Mutating a nanobody against a HicB-like antitoxin

The target was the HicB-like antitoxin of toxin-antitoxin system domain-containing protein.

Target sequence: MEQRTFTVILQPETDPEFNGYYNAIVPALPGCFSYGANKEEALSNIKEAITVYLEDLESHGEPIPPDTVEQVKVAV

Starting nanobody, numbered sequentially: EVQVVESGGGLVQPGGSLRLSCAASGFTFRSGLFSLGWYRQAPGNQHERVAIINMIDNTQYPDSVKGRFTISRDNAKNTGYLQMNSLKSEDTAVYYCAADDIHERGGDYWGQGTQVTVSS

Backbone model:
């Protein structure tokens, strides 16, 4: 079974009207986002969103973007 | 050109209901791959988010409208909806729909708004 790995940025929602929510985005997949009432739910939802996103890309013959994330060290 | 048009606004008494529509044209929403947001702005205020629905139908509402407003979408009609129940005078605003088409990476399409007025 083929698997792909994507980086997810998970951040608590900052709008007080949405207190307690976490937002999830995928840098490699523009427009692919979800959220949840806790970290676990947000991660579960973004996995489902990624799956649907990739299925749509493949069904339309579009390439799947690579997950290219780099870490750098800086002097502070 | 992609266009988004809101409709369904009007004058309603407190406790009443309205259903707003958000019709998109100039592109076809792909199956499950558009997200939709409803925002509102009263004069002199900034936009506030009142409902969002993503590509997998996850919804999110602020506490101020939770339990009263319901967002939905109909991919076959390229249309989104906002059902507003138990309306209060504080809900008076211009309501805007914003749609995000995955093919236009990071592009939001906004309509010109529809006025909702809640007054006795």
């Amino acid at each position: 079974m083929e698997q792909r790995t994507f980086t997810v940025i998970l951040q608590p929602e900052t709008d007080p009207e949405f207190n307690g929510y976490y937002n999830a985005i995928v840098p490699a997949l523009p427009g692919c986002f979800s959220y949840g009432a806790n970290k676990e739910e947000a991660l579960s939802n973004i996995k489902e969103a990624i799956t649907v996103y990739l299925e749509d890309l493949e069904s339309h013959g579009e390439p799947i973007p690579p997950d290219t994330v780099e870490q750098v060290k800086v002097a502070v | 050109e992609v266009q988004v048009v809101e409709s369904g606004g009007g004058l309603v008494q407190p406790g009443g209901s309205l259903r707003l529509s958000c019709a998109a044209s100039g592109f076809t929403f792909r199956s499950g791959l558009f997200s939709l947001g409803w925002y509102r702005q009263a004069p002199g205020n900034q936009h506030e988010r009142v409902a969002i629905i993503n590509m997998i139908d996850n919804t999110q509402y602020p506490d101020s409208v939770k339990g009263r407003f319901t967002i939905s979408r109909d991919n076959a009609k390229n249309t989104g909806y906002l059902q507003m129940n138990s309306l209060k005078s504080e809900d008076t605003a211009v309501y805007y729909c914003a749609a995000d088409d995955i093919h236009e990476r990071g592009g939001d399409y906004w309509g010109q708004g529809t006025q909702v007025t809640v007054s006795s």

All structures and binding effects described here were predicted by computation, not measured in a laboratory.

1. N54Y and I56L, both in CDR2, gave a large predicted loss against the starting design. Binder Asn54 had hydrogen-bonded along the target strand of Phe33, Ser34 and Tyr35, while Ile56 lay against the target helix at Glu48, Ala49 and Val52. The mutant could not be placed reliably. A bulky tyrosine may have disrupted the strand bonds, but its effect could not be separated from the leucine's.

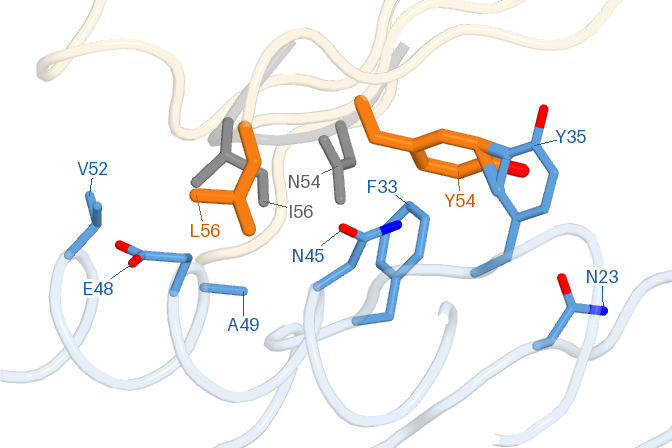
N54Y and I56L near target Phe33, Tyr35, Ala49 and Val52, with old side chains gray, new ones orange and target residues blue. These views use one predicted model apiece and draw its polar contacts as dashes; the discussion ignores those that don't recur across predictions.

2. With M55F and I56K, predicted binding was reduced. Binder Met55 had touched target Cys32, Ala49 and Tyr53, next to the helix patch covered by Ile56. No dependable pose emerged to show new contacts. Placing a charged lysine against nonpolar target Ala49 and Val52 was a plausible cost, even with Glu48 nearby.

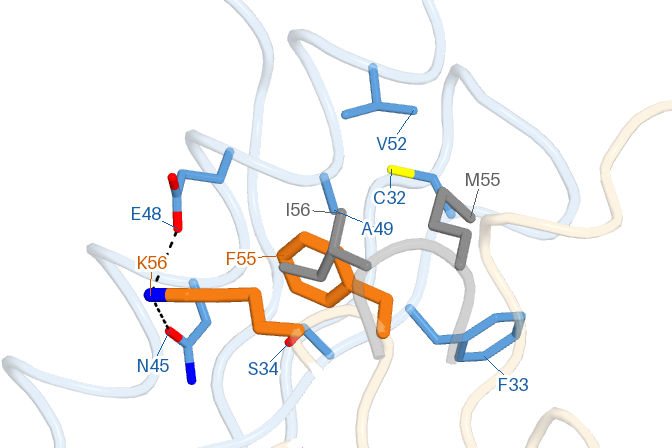
M55F and I56K near target Cys32, Glu48, Ala49 and Val52.

3. R30N with I56V left predicted binding about unchanged, and neither was kept. In CDR1, Asn30 gave up arginine's salt bridges to target Asp56 and Glu62 and its contact with His60. The smaller Val56 reached the same helix residues as isoleucine, although neighboring Met55 lost target Cys32. The result suggested that those salt bridges contributed little.

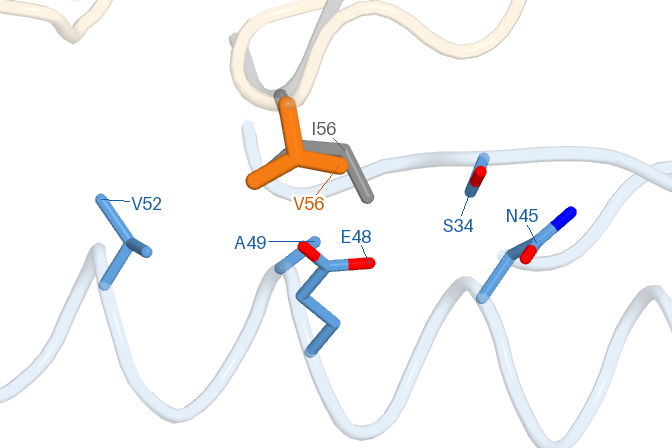
I56V beside target Glu48, Ala49 and Val52.

4. N58G was predicted to weaken binding greatly. Asn58 in CDR2 had hydrogen-bonded to target Ser34, rested against Tyr35 and bonded to that tyrosine through its own backbone. The mutant had no reliable pose. Glycine can still form backbone bonds, so its flexibility or its lack of a side chain for packing may have been responsible.

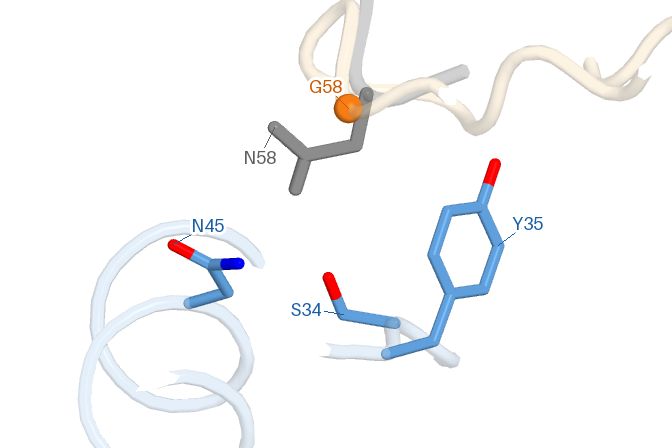
N58G beside target Ser34, Tyr35 and Asn45.

5. L33P and Y61M made little difference to predicted binding, so the starting design remained the running best. In CDR1, Pro33 kept leucine's contact with target Asp56 but lost Val52. In CDR2, Met61 only grazed target Glu17 and Phe18, as tyrosine had. Binder Ile52 gained a backbone hydrogen bond to target Tyr35, with no evident net benefit.

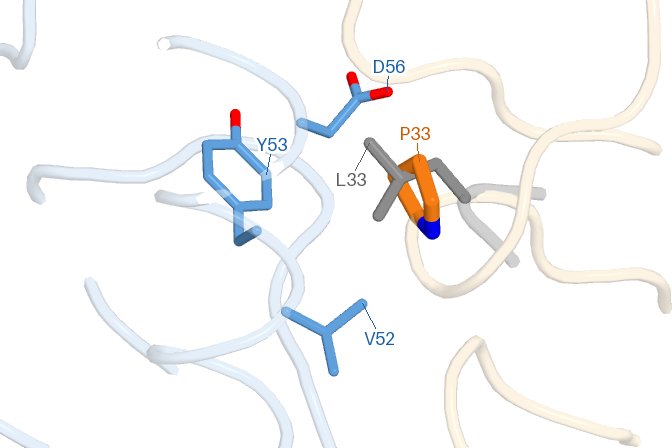
L33P near target Val52, Tyr53 and Asp56.

6. F29L and Q60M improved predicted binding, and both entered the running best. Binder position 29 made no lasting target contact before or after. Met60 in CDR2 lay against target Phe18, Tyr21 and Tyr35, as glutamine had, while binder Met55 lost target Cys32. A flexible, nonpolar methionine probably suited the aromatic cluster better than a polar amide, though neither mutation was tested alone.

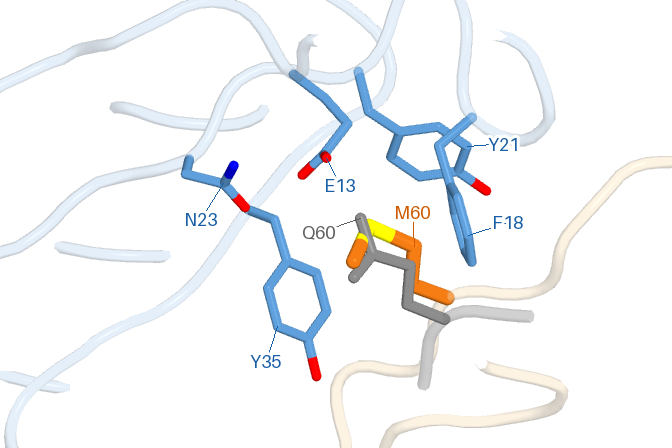
Q60M among target Phe18, Tyr21 and Tyr35.

7. R30G with N58F brought a large predicted loss against the new running best. Binder Arg30 had paired with target Asp56 and Glu62, and Asn58 had sat among target Ser34, Tyr35 and Asn45. The mutant's placement was uncertain. Since Arg30 had seemed dispensable in trial 3, crowding by the ring at 58 was the likelier cause, although glycine could also have loosened CDR1.

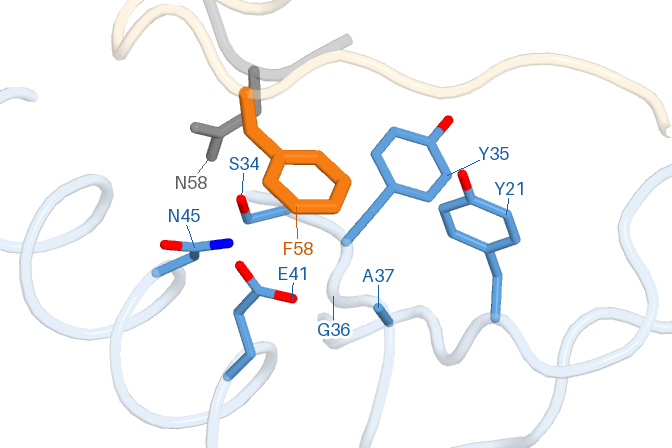
N58F near target Ser34, Tyr35 and Asn45.

8. M60S sharply reduced predicted binding. It removed the methionine that had rested on target Phe18, Tyr21 and Tyr35, and no trustworthy pose remained. Short, polar serine presumably could not cover those rings. As a lone mutation, it tied the loss directly to binder position 60.

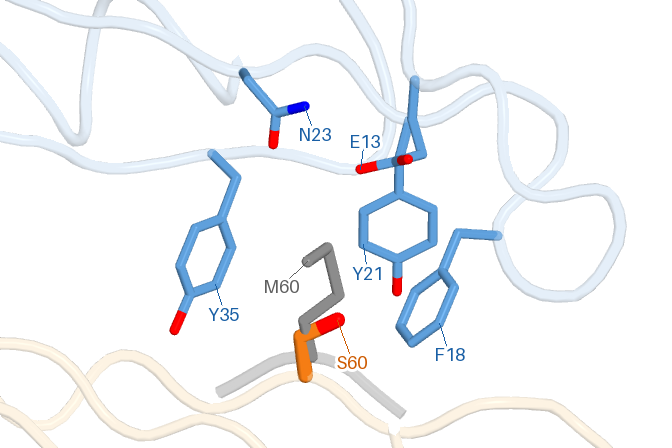
M60S among target Phe18, Tyr21 and Tyr35.

9. After L33I and N58S, predicted binding was essentially unchanged, and the pair was not carried forward. Binder Ile33 touched target Asp56, as leucine had. Ser58 lost the hydrogen bond to target Ser34 and the contact with Asn45, but kept its backbone bond and packing with Tyr35. Binder Ile56 picked up Asn45. A small side chain therefore appeared sufficient at 58.

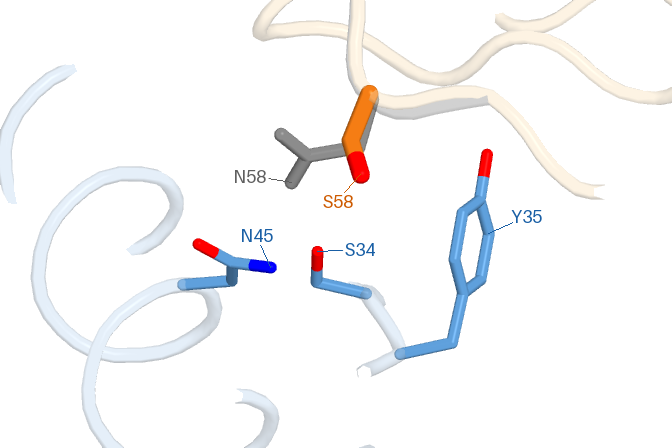
N58S beside target Ser34, Tyr35 and Asn45.

10. R30F and L33F were together predicted to weaken binding. Binder Phe30 lost arginine's salt bridges and found no stable partner. The binder's new Phe33 reached target Cys32, Ala49 and Tyr53 instead of Asp56. That surface overlapped the one used by binder Met55, so the ring may have competed for occupied space, though the contacts alone did not settle the cause.

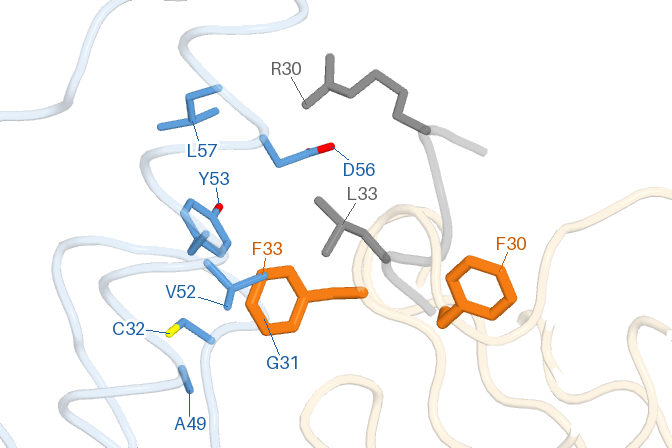
L33F and R30F with target Cys32, Ala49, Tyr53 and Asp56.

11. M55T produced a predicted loss. Binder Met55 had lain against Ala49, Val52 and Tyr53 on the target helix, whereas Thr55 held no consistent contact. The shorter, more polar threonine apparently could not reach this hydrophobic patch, and a new contact between binder Ile56 and target Asn45 did not compensate.

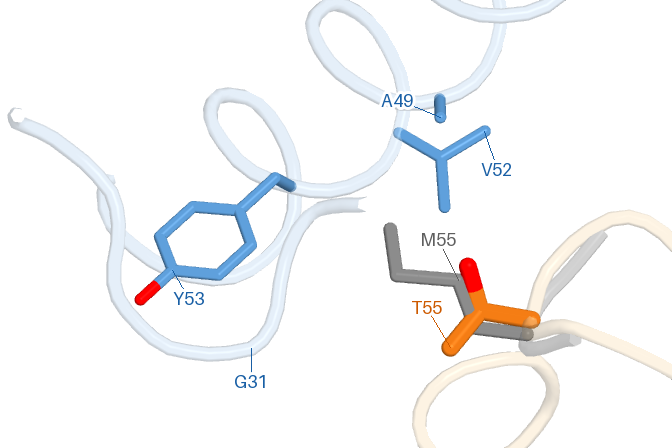
M55T near target Ala49, Val52 and Tyr53.

12. N54L and I102Y greatly reduced predicted binding. Binder Asn54 had bonded to the target's Phe33 backbone and to Ser34, while Ile102 in CDR3 had touched target Gly31 and Tyr53. No convincing pose was found. Leucine is close to asparagine in size but cannot make side-chain hydrogen bonds, which, alongside trial 1, pointed to a need for the amide. A bulky Tyr102 may also have contributed.

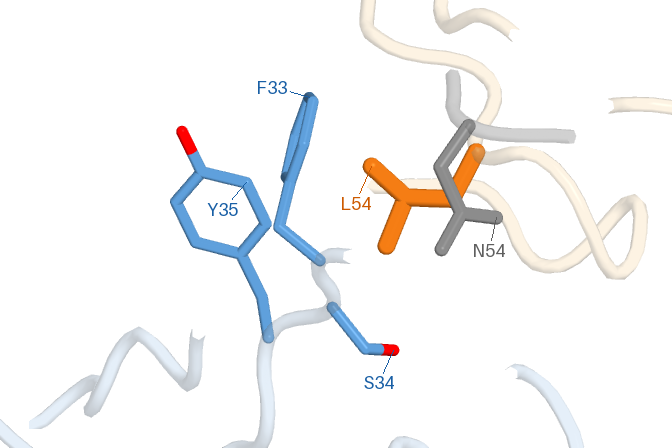
N54L beside target Phe33, Ser34 and Tyr35.

13. M55F with I102V gave a predicted gain and became the running best. Binder Phe55 kept target Ala49 and Val52 and exchanged Tyr53 for Cys32, while Val102 preserved isoleucine's contacts with target Gly31 and Tyr53. The ring may have filled the hydrophobic patch more fully, but the gain belonged to the pair. M55F had also appeared in trial 2, so I56K now looked the likelier source of that loss.

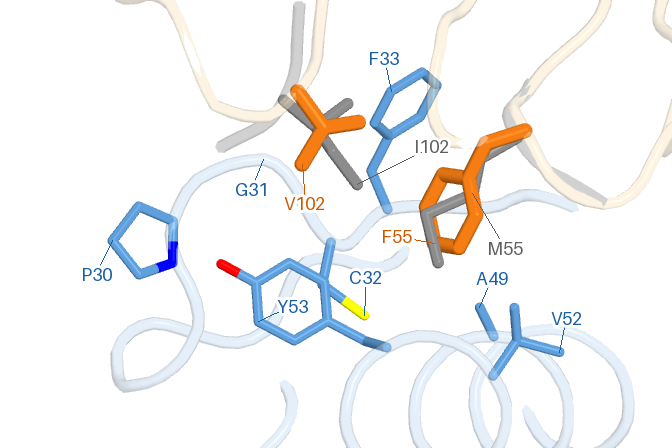
M55F and I102V with target Gly31, Cys32, Ala49, Val52 and Tyr53.

14. N58A was predicted to strengthen binding and joined the running best. Ala58 lacked the hydrogen bond to target Ser34 but retained the backbone bond and packing with Tyr35. Binder Ile56 took over the contact with target Asn45, Tyr61 gained a backbone hydrogen bond to target Tyr21, and Arg105 met target Pro30. Alanine perhaps allowed a closer fit, being less flexible than glycine, less polar than serine or asparagine, and much smaller than phenylalanine.

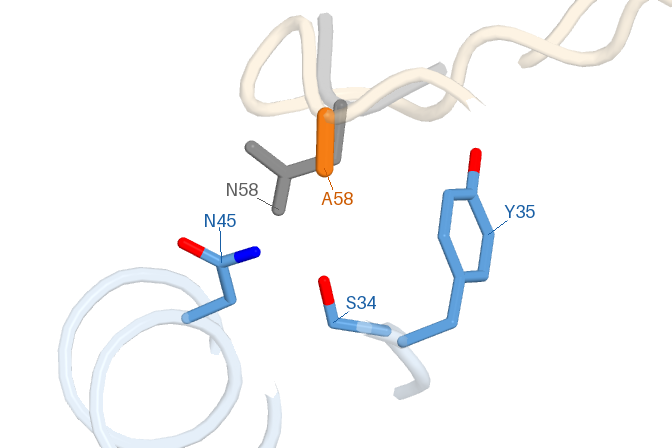
N58A beside target Ser34, Tyr35 and Asn45.

15. S31T and G107E yielded no appreciable predicted gain or loss and were not kept. Neither position 31 in CDR1 nor 107 in CDR3 engaged the target steadily, before or after. That probably explained why an added methyl group and a new charge were tolerated.

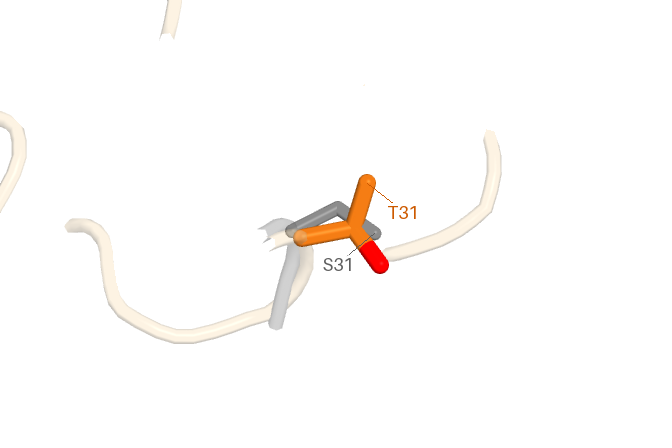
S31T, with no target residue close enough to be drawn.

16. With R30E and G32S, predicted binding stayed about level, and the running best was retained. Binder Glu30 lost the salt bridge to target Glu62 and only brushed His60. Ser32, like glycine, made no lasting contact, and binder Arg105 lost target Pro30. Tolerance of a charge reversal again suggested that position 30 mattered little.

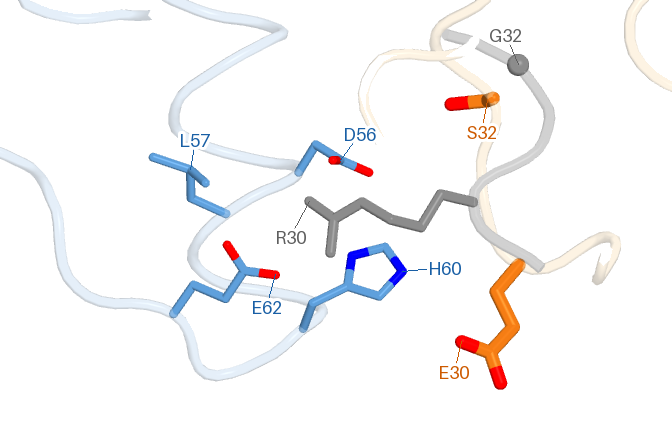
R30E and G32S near target Asp56, His60 and Glu62.

The overall best design came from trial 14 and carried F29L, M55F, N58A, Q60M and I102V. Its predicted binding was greatly improved over the start, and its interface was modelled with confidence.

Final sequence: EVQVVESGGGLVQPGGSLRLSCAASGFTLRSGLFSLGWYRQAPGNQHERVAIINFIDATMYPDSVKGRFTISRDNAKNTGYLQMNSLKSEDTAVYYCAADDVHERGGDYWGQGTQVTVSS

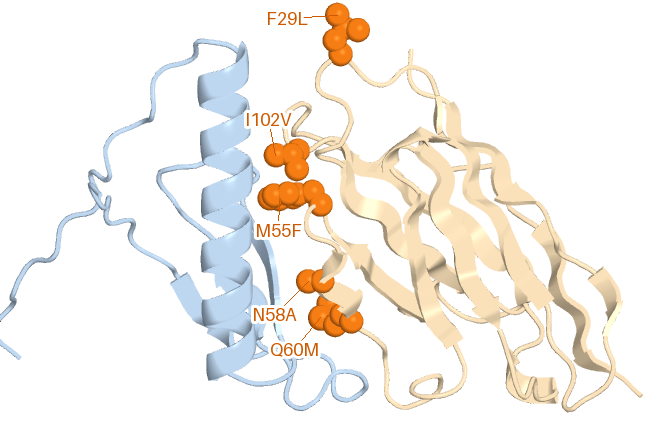
The whole final complex, with the target pale blue, the binder pale orange and side chains that differ from the start as orange spheres.

The predictions favored a binder whose CDR2 carried the interface, lying along the target's Phe33 to Tyr35 strand and against its helix. They favored hydrogen-bonding asparagine at 54, although it was only ever replaced alongside another mutation, and small alanine at 58, with its backbone bonded to target Tyr35. The helix was best served by a large hydrophobic residue at binder position 55 and a branched, nonpolar isoleucine or valine at 56. Long, nonpolar methionine at 60 suited target Phe18, Tyr21 and Tyr35, and compact valine at 102 suited target Gly31 and Tyr53.

The predictions most clearly disfavored glycine at binder position 58 and short polar side chains at 55 and 60. Paired mutations also argued against lysine at 56 and aromatic rings at 33, 54, 58 and 102, while the salt bridges from position 30 appeared expendable.